# Substitutions in a nanobody against a Clostridium sigma-70 region 2 protein

The target is an RNA polymerase sigma-70 region 2 domain-containing protein from Clostridium, or possibly one domain of it: MLENINEQVMIIKNDKERVSLFINEYKQFIIAYCNKSLKRYIDINNDDEYSIALMAFYESIKSYDISKGSFFSYAQRVIKFRLIDYYRKNKTLLNEKSIEEDKENKDKFF

The starting binder is a nanobody (VHH): QVQLQESGGGLVQAGGSLRLSCAASGNSFDLTFLGWYRQAPGKEREFVAAISDDGVEIYADSVKGRFTISRDNAKNTVYLQMNSLKPEDTAVYYCASSYPRYWGQGTQVTVSS

Predicted structure:
């Protein structure tokens, strides 16, 4: 309780080696949140969503302070925002292209 | 717009080493995270490694301990040092930006047994 994740992030946020270790330790949190948010299992090898979520998680570490609440709740909000923005931009591009295409395919972008 | 150009691929014997380079250009914001992916014949593309502009490194489990990603921001260049290469590392290696996503053209790495 006294040495919680919120305090750990504040200590490590400017140490690139410790941030690298932290992100690698919490890869499964990032994947699990993506799966929950997207309501499907992401493919960490092929899906852009994984790399977007990694970047959002990194940004969360760099921008975190105690006023933002719990770190994981904050990180989830940043990841969610970045994923929504990604789909908005790609939905627009896909909509422009898909005006000419008819698909009932599984929509990896929705 | 981001442009990415890979180089340094080639043929190497198993157990050998190779260093890939990726020359990047574009907005500094668009180059915050750069990484490497690979695609072997008949397989889906897979994540290899990524590095942030301040040097935070992330690796796939399959290459951890063998591959090292690094970055020279003065040259806008990302490197992938590949050691202890195995035949299963044979693939086209792509440099990529994370968000927005841009891809390089790829460089072939072939590891002979």
């Amino acid at each position: 309780m006294l040495e919680n994740i919120n305090e750990q992030v504040m200590i490590i946020k400017n140490d690139k080696e410790r941030v690298s270790l932290f992100i690698n330790e919490y890869k499964q949190f990032i994947i699990a949140y993506c799966n929950k948010s997207l309501k499907r299992y992401i493919d960490i090898n092929n899906d852009d969503e994984y790399s977007i979520a990694l970047m959002a998680f990194y940004e969360s570490i760099k921008s975190y302070d105690i006023s933002k609440g719990s770190f994981f709740s904050y990180a989830q909000r940043v990841i969610k925002f970045r994923l929504i923005d990604y789909y908005r931009k790609n939905k627009t591009l896909l909509n422009e292209k898909s005006i000419e295409e008819d698909k009932e395919n599984k929509d990896k972008f929705f | 717009q981001v442009q990415l150009q890979e180089s340094g691929g080639g043929l190497v014997q198993a157990g050998g080493s190779l260093r890939l380079s990726c020359a990047a250009s574009g907005n500094s914001f668009d180059l915050t995270f750069l990484g490497w992916y690979r695609q072997a014949p008949g397989k889906e593309r897979e994540f290899v490694a990524a590095i942030s502009d301040d040097g935070v490194e992330i690796y796939a489990d399959s290459v951890k301990g063998r591959f090292t990603i690094s970055r020279d921001n003065a040259k806008n260049t990302v490197y992938l040092q590949m050691n202890s290469l195995k035949p299963e590392d044979t693939a086209v290696y792509y440099c990529a930006s994370s968000y927005p996503r841009y891809w390089g053209q790829g460089t072939q790495v072939t590891v002979s047994s």

Residues are numbered sequentially along each chain, not by an antibody scheme. All structures and outcomes here are computed predictions, and none has been tested by experiment.

The site is largely helical, and the starting nanobody reaches it with all three of its binding loops, the CDRs. In CDR1, T32 and F33 rest on target M55, and F33 also meets target Y58. In CDR2, S52, D54 and V56 gather around the same tyrosine, while I58 lies against target I23 and L54. In CDR3, Y99 contacts target I52, D85 and Y86, and R101 pairs with target D48. Framework residues 44 to 47 run alongside a target loop containing N45 and N46.

Each mutant is built on the best design so far, called the template, and compared with it.

Mutant 1. According to the prediction, I58L makes the binder no better or worse at holding the target. Leucine at this CDR2 position touches target I23 and L54 just as isoleucine does, which suggests that the patch accepts either shape of aliphatic side chain. Elsewhere, binder T32 leaves target M55 and binder F47 loses a backbone hydrogen bond to target N45, at no evident net cost. The starting design remains the template.

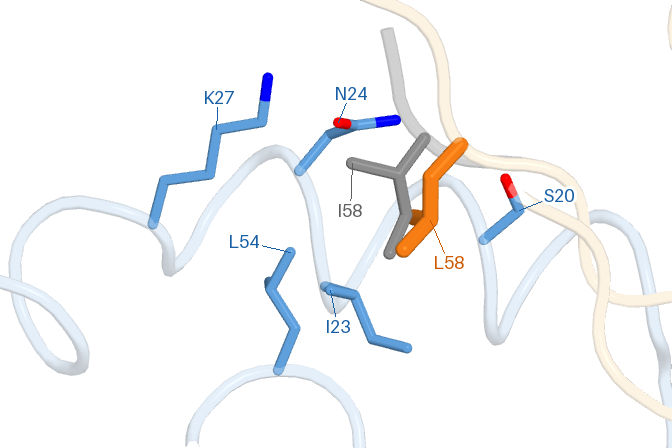
I58L beside target I23 and L54, with the old side chain in gray, the new one in orange and target residues in blue. These views use one predicted model apiece and draw its polar contacts as dashes; only those that persist from model to model count as bonds in the text.

Mutant 2. Owing to V56F, the modelled complex strengthens. Valine in CDR2 lies against target K16, V19, S20 and Y58, and phenylalanine keeps these neighbors while extending to I23. The larger ring probably buries more of this mostly nonpolar surface. The pose also shifts: binder F47 trades its bond to target N45 for contact with S51, and binder D54 and Y99 gain backbone-mediated hydrogen bonds to target K16 and I52, respectively. Part of the benefit may therefore be indirect. V56F is carried forward.

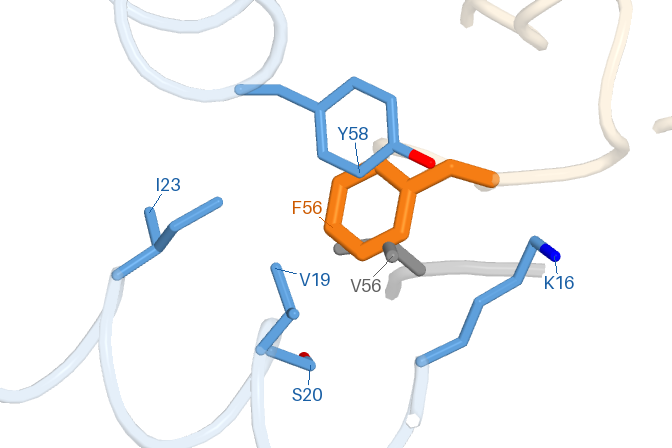
V56F among target K16, V19, S20, I23 and Y58.

Mutant 3. The Y99E variant is predicted to bind the target less well. In the template, this CDR3 tyrosine lies across target I52, M55, E59 and R82 and hydrogen bonds to the backbone of I52 and A56. Of these partners, glutamate keeps only R82 as the pose shifts. It gains a salt bridge to target K89 but sits near the like charge of D85, and binder R101 loses its salt bridge to target D48. The new charge pair seems a poor exchange for a well-seated ring. The template keeps Y99.

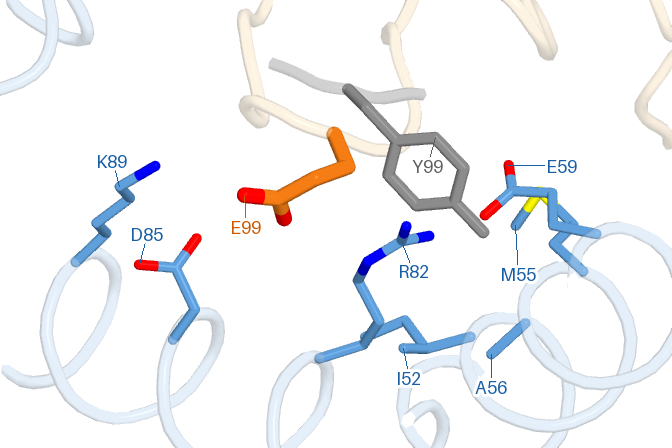
Y99E with target I52, M55, A56, E59, R82, D85 and K89.

Mutant 4. Should the binder carry R101N, its affinity is expected to rise. This CDR3 position gives up its salt bridge to target D48, and the asparagine instead hydrogen bonds to target D85 and N90 and rests against K89. A neutral amide can both donate and accept hydrogen bonds, which may suit a patch where acidic and basic groups lie close together. R101N joins V56F in the template.

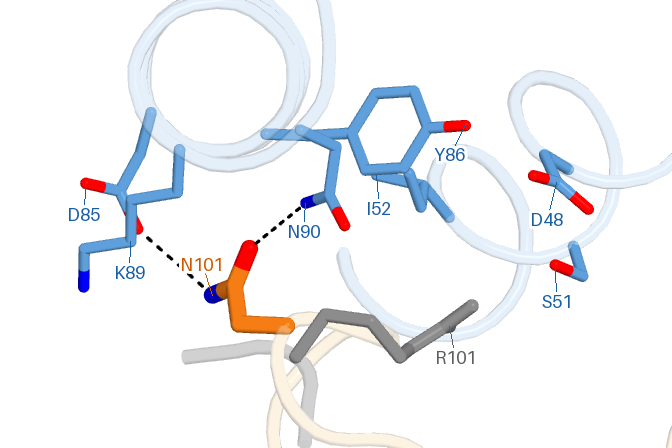
R101N with target D48, D85, K89 and N90.

Mutant 5. With D54K in place, the binder is predicted to fall far short of the template. Aspartate in CDR2 forms a salt bridge with target K62, a hydrogen bond with Y58 and a backbone hydrogen bond with K16, and it fits against both K16 and Y58. The lysine mutant cannot be placed reliably on the target, so its contacts are unknown. Reversing the charge next to target K62 plausibly turns attraction into repulsion. D54 stays.

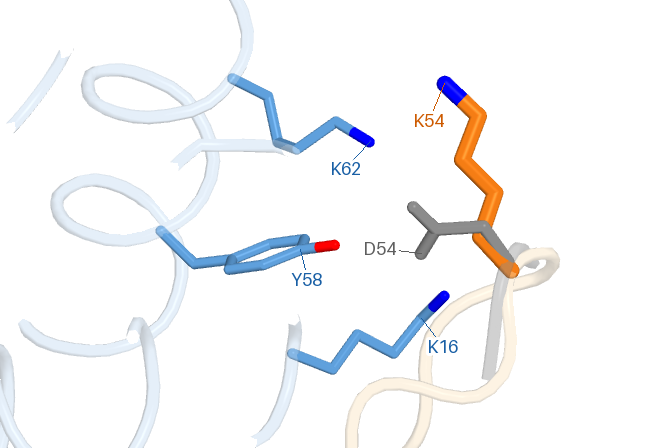
D54K laid onto the template's pose, near target K16, Y58 and K62.

Mutant 6. Computed affinity after F33Y, G55S and Y99R stands far below that of the template. In CDR1, Y33 keeps target M55 and bonds to its backbone, but exchanges Y58 for E59. In CDR2, S55 only grazes target K16, as glycine does. In CDR3, R99 loses the tyrosine's contacts with target I52, M55, A56 and E59 and lies against the like-charged R82. Lost packing and repulsion at position 99 are a reasonable suspicion, although the three effects cannot be separated. None of the substitutions is kept.

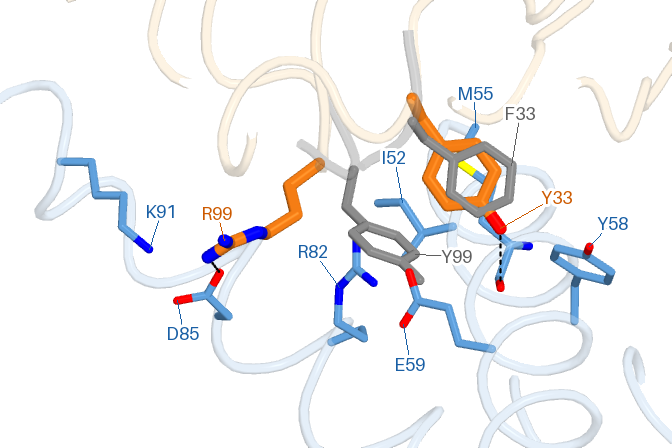
Y99R and F33Y with target I52, M55, Y58, E59 and R82.

Mutant 7. The prediction is that S52T makes the binder much worse at holding the target. This CDR2 serine has only glancing contact with target Y58, yet the threonine mutant yields no trustworthy pose. So slight a contact does not explain the loss, though the added methyl group might crowd its neighbors or disturb the loop. The template retains S52.

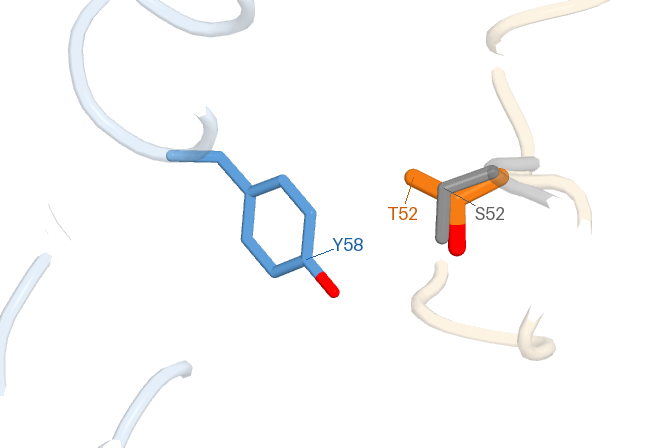
S52T next to target Y58.

Mutant 8. With F33Q, the modelled complex weakens greatly. Phenylalanine in CDR1 spans target M55 and Y58, whereas glutamine reaches only M55. A flexible, polar side chain is probably a poor replacement for a flat hydrophobic ring against methionine and tyrosine. The substitution is dropped.

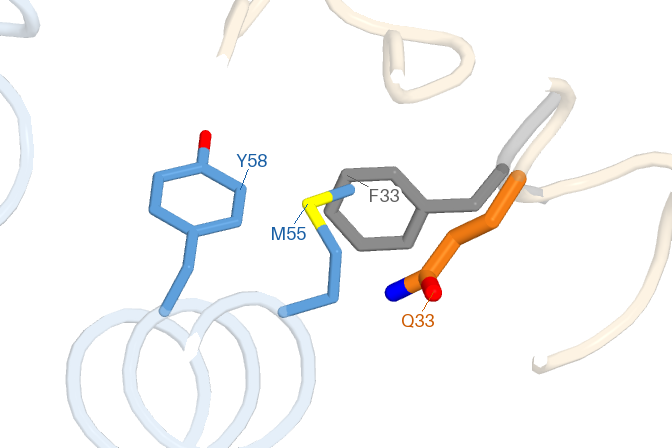
F33Q with target M55 and Y58.

Mutant 9. The S52L variant is predicted to bind far worse. Serine's light touch on target Y58 gives way to a complex too uncertain to interpret. Leucine and threonine differ in polarity, but both are larger than serine, so limited room at this CDR2 position is an inference that fits both mutants. Serine again stays.

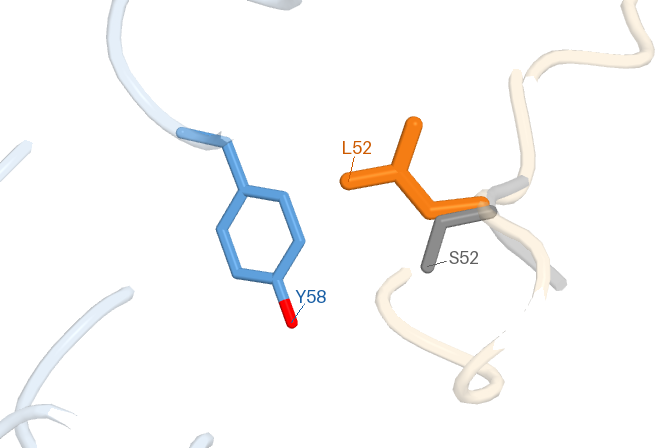
S52L laid onto the template's pose, beside target Y58.

Mutant 10. Should the binder carry F29S, P100L and N101R together, its predicted affinity rises. In CDR1, F29 only brushes target R82, and serine has no steady partner. In CDR3, L100 keeps proline's contacts with target I52 and Y86 and adds D48. The restored R101 gives up asparagine's hydrogen bonds and forms a salt bridge with target D85, despite the nearby positive charge of K89. It thus stays at the patch asparagine occupies, without returning to D48. Binder E44 also settles against target N46, near the like-charged D43. Broader packing by leucine may help, but no substitution can be credited alone. All three enter the template.

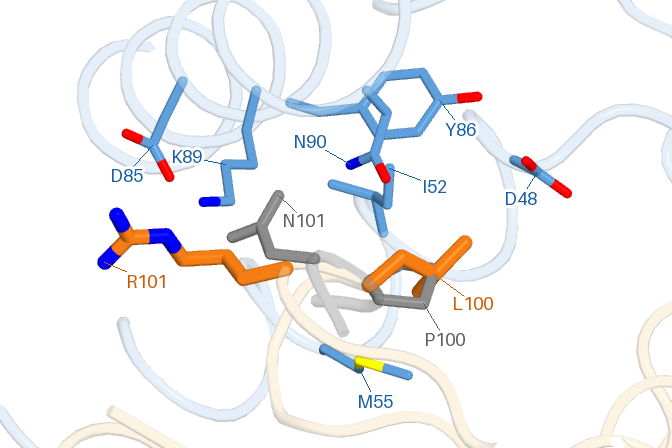
P100L and N101R with target D48, I52, D85, Y86, K89 and N90.

Mutant 11. With F33H in place, the binder underperforms the template in the prediction. Like glutamine, histidine holds on to target M55 and loses Y58. It is aromatic, but smaller and more polar than phenylalanine, so a ring alone appears insufficient to span the two residues. F33 is retained.

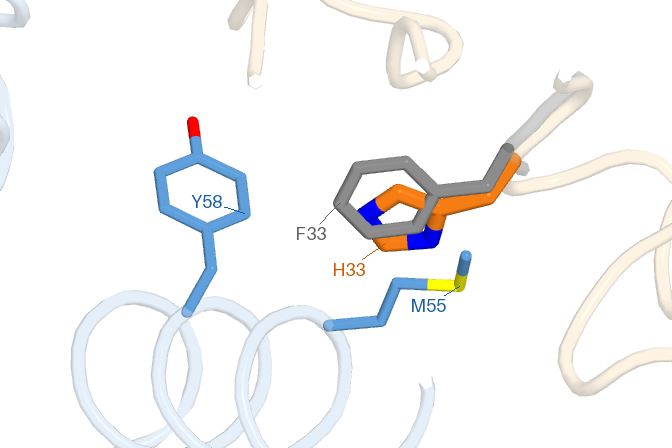
F33H with target M55 and Y58.

Mutant 12. Predicted affinity after D54T stands far below the template's. Threonine still hydrogen bonds to target Y58, but it loses the salt bridge to K62, the backbone bond to K16 and aspartate's close packing. Binder F56 also slips away from target K16 and V19, while binder S52 gains a hydrogen bond and packing with target Y58. Even without a charge reversal, removing the carboxylate seems to loosen the hold of CDR2. The template is unchanged.

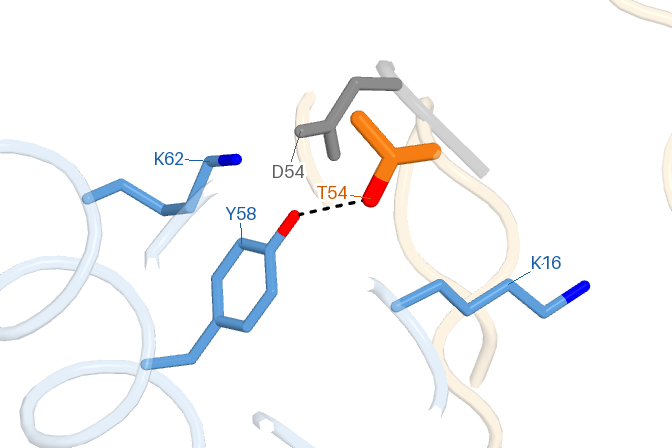
D54T near target K16, Y58 and K62.

Mutant 13. According to the prediction, G55E leaves the binder about as good at holding the target. Glycine in CDR2 makes only marginal contact with target K16, and so does glutamate, which forms no salt bridge despite its opposite charge. Binder S52 gains contact with target Y58 without evident benefit. The template keeps G55.

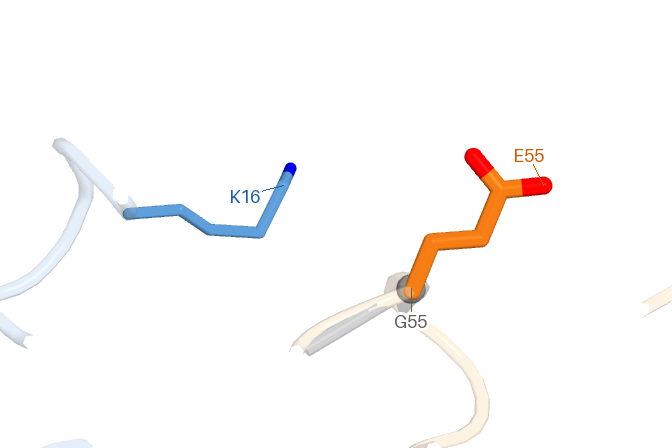
G55E near target K16.

Mutant 14. With G55A, the modelled complex stays about as strong as before. Alanine also merely skims target K16. Glycine often permits turns that other residues strain, but this loop appears to accept a side chain here. The substitution is not carried forward.

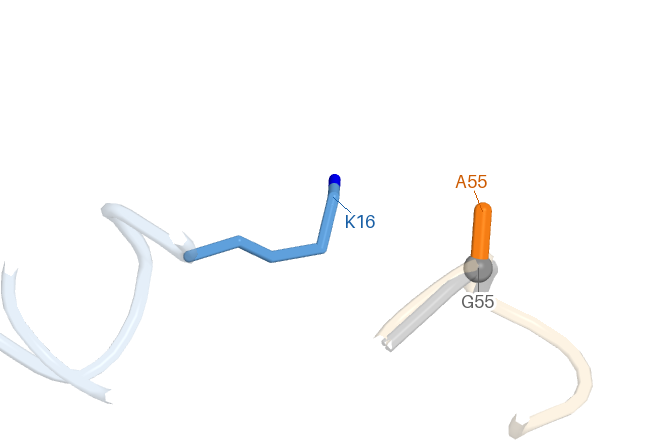
G55A near target K16.

Mutant 15. The variant with D53S, F56V and L100G is predicted to bind much more weakly. Position 53 in CDR2 has no lasting target contact before or after. Returning to V56 loses target I23, and G100 loses all of leucine's contacts with target D48, I52 and Y86. Binder D54 also loses its backbone bond to target K16. Reduced packing in both loops is a likely cause, and agrees with mutant 2, though the share of each substitution is unknown. All three are discarded.

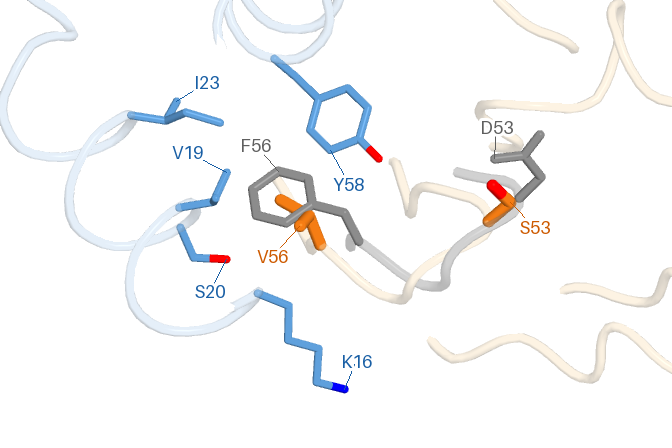
F56V and D53S with target K16, V19, S20, I23 and Y58.

Mutant 16. Should the binder carry G55D, its affinity is expected to hold steady. Aspartate, like the glycine it replaces, stays at the fringe of target K16. Together with G55E, this suggests that an acid near a lysine gains little unless the two actually pair. G55 remains.

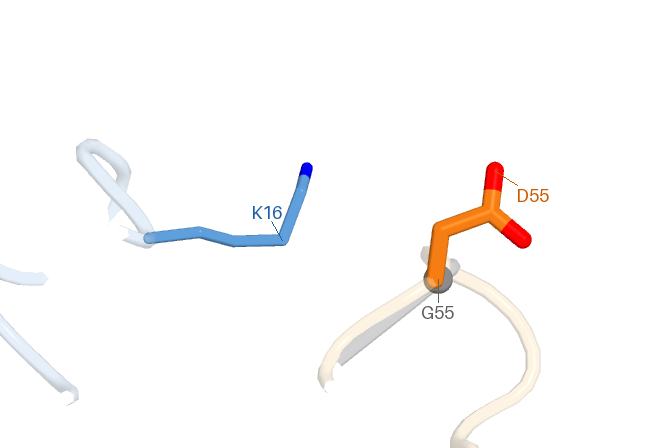
G55D near target K16.

Mutant 17. With F33I, D54L and Y99A in place, the binder is predicted to trail the template by a wide margin. No dependable pose emerges, so only the old contacts can guide us. The substitutions remove the ring spanning target M55 and Y58, the charge paired with K62, and the tyrosine covering I52, M55, A56 and R82. Each position is sensitive to other single substitutions, so all three may contribute. None is adopted.

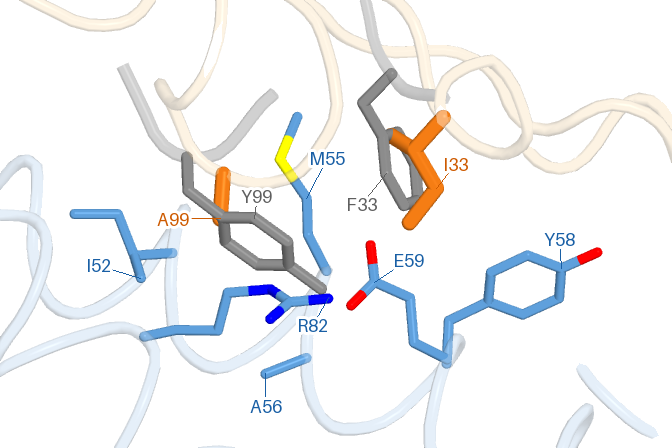
Y99A and F33I with target I52, M55, A56, Y58, E59 and R82.

Mutant 18. Computed affinity after D54Y stands far below that of the template. Tyrosine lies against target N14 and K16 and bonds to the backbone of N14, abandoning aspartate's partners Y58 and K62. Binder S52 picks up a hydrogen bond to target Y58, and binder F56 loses target K16. As with threonine, the new contacts apparently cannot replace those of a short acidic side chain. D54 is kept.

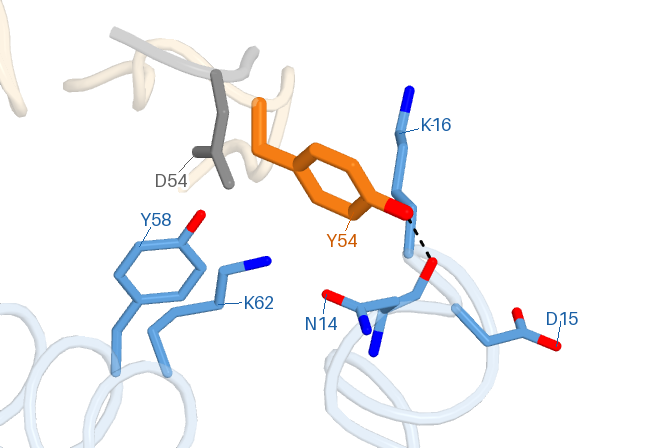
D54Y with target N14, K16, Y58 and K62.

The best design overall is mutant 10, which has a confidently modelled interface and is predicted to bind far better than the starting nanobody. It differs from the start by F29S, V56F and P100L, since position 101 has returned to arginine.

Its sequence is: QVQLQESGGGLVQAGGSLRLSCAASGNSSDLTFLGWYRQAPGKEREFVAAISDDGFEIYADSVKGRFTISRDNAKNTVYLQMNSLKPEDTAVYYCASSYLRYWGQGTQVTVSS

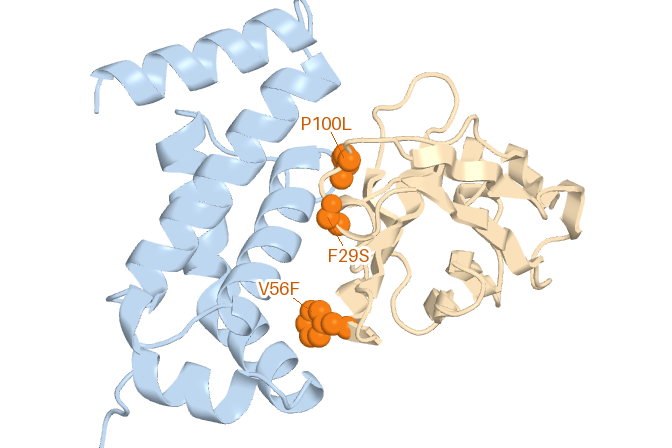
The final complex, with the target in pale blue, the binder in pale orange and side chains that differ from the start as orange spheres.

Against this target, the predictions favor hydrophobic side chains that span neighboring residues on the helices. Binder F33 bridges target M55 and Y58, and binder F56 covers the surface from target K16 to I23. Binder Y99 combines packing around target I52 and M55 with hydrogen bonds to E59 and the backbone. Leucine at binder position 100 appears to suit target I52 and Y86, although it is never tested alone.

Among the polar positions, the predictions favor aspartate at binder position 54, facing target K62 and Y58, and a small serine at 52. Binder position 101 seems well served by a side chain that reaches target D85, whether asparagine or, in the final setting, arginine. Binder position 55 tolerates alanine or an acid, and 58 tolerates leucine, without gain. The changes to avoid in the binder are added bulk at 52, loss of the acid at 54, more polar residues at 33, a charge in place of the ring at 99, and smaller side chains at 56 and probably 100.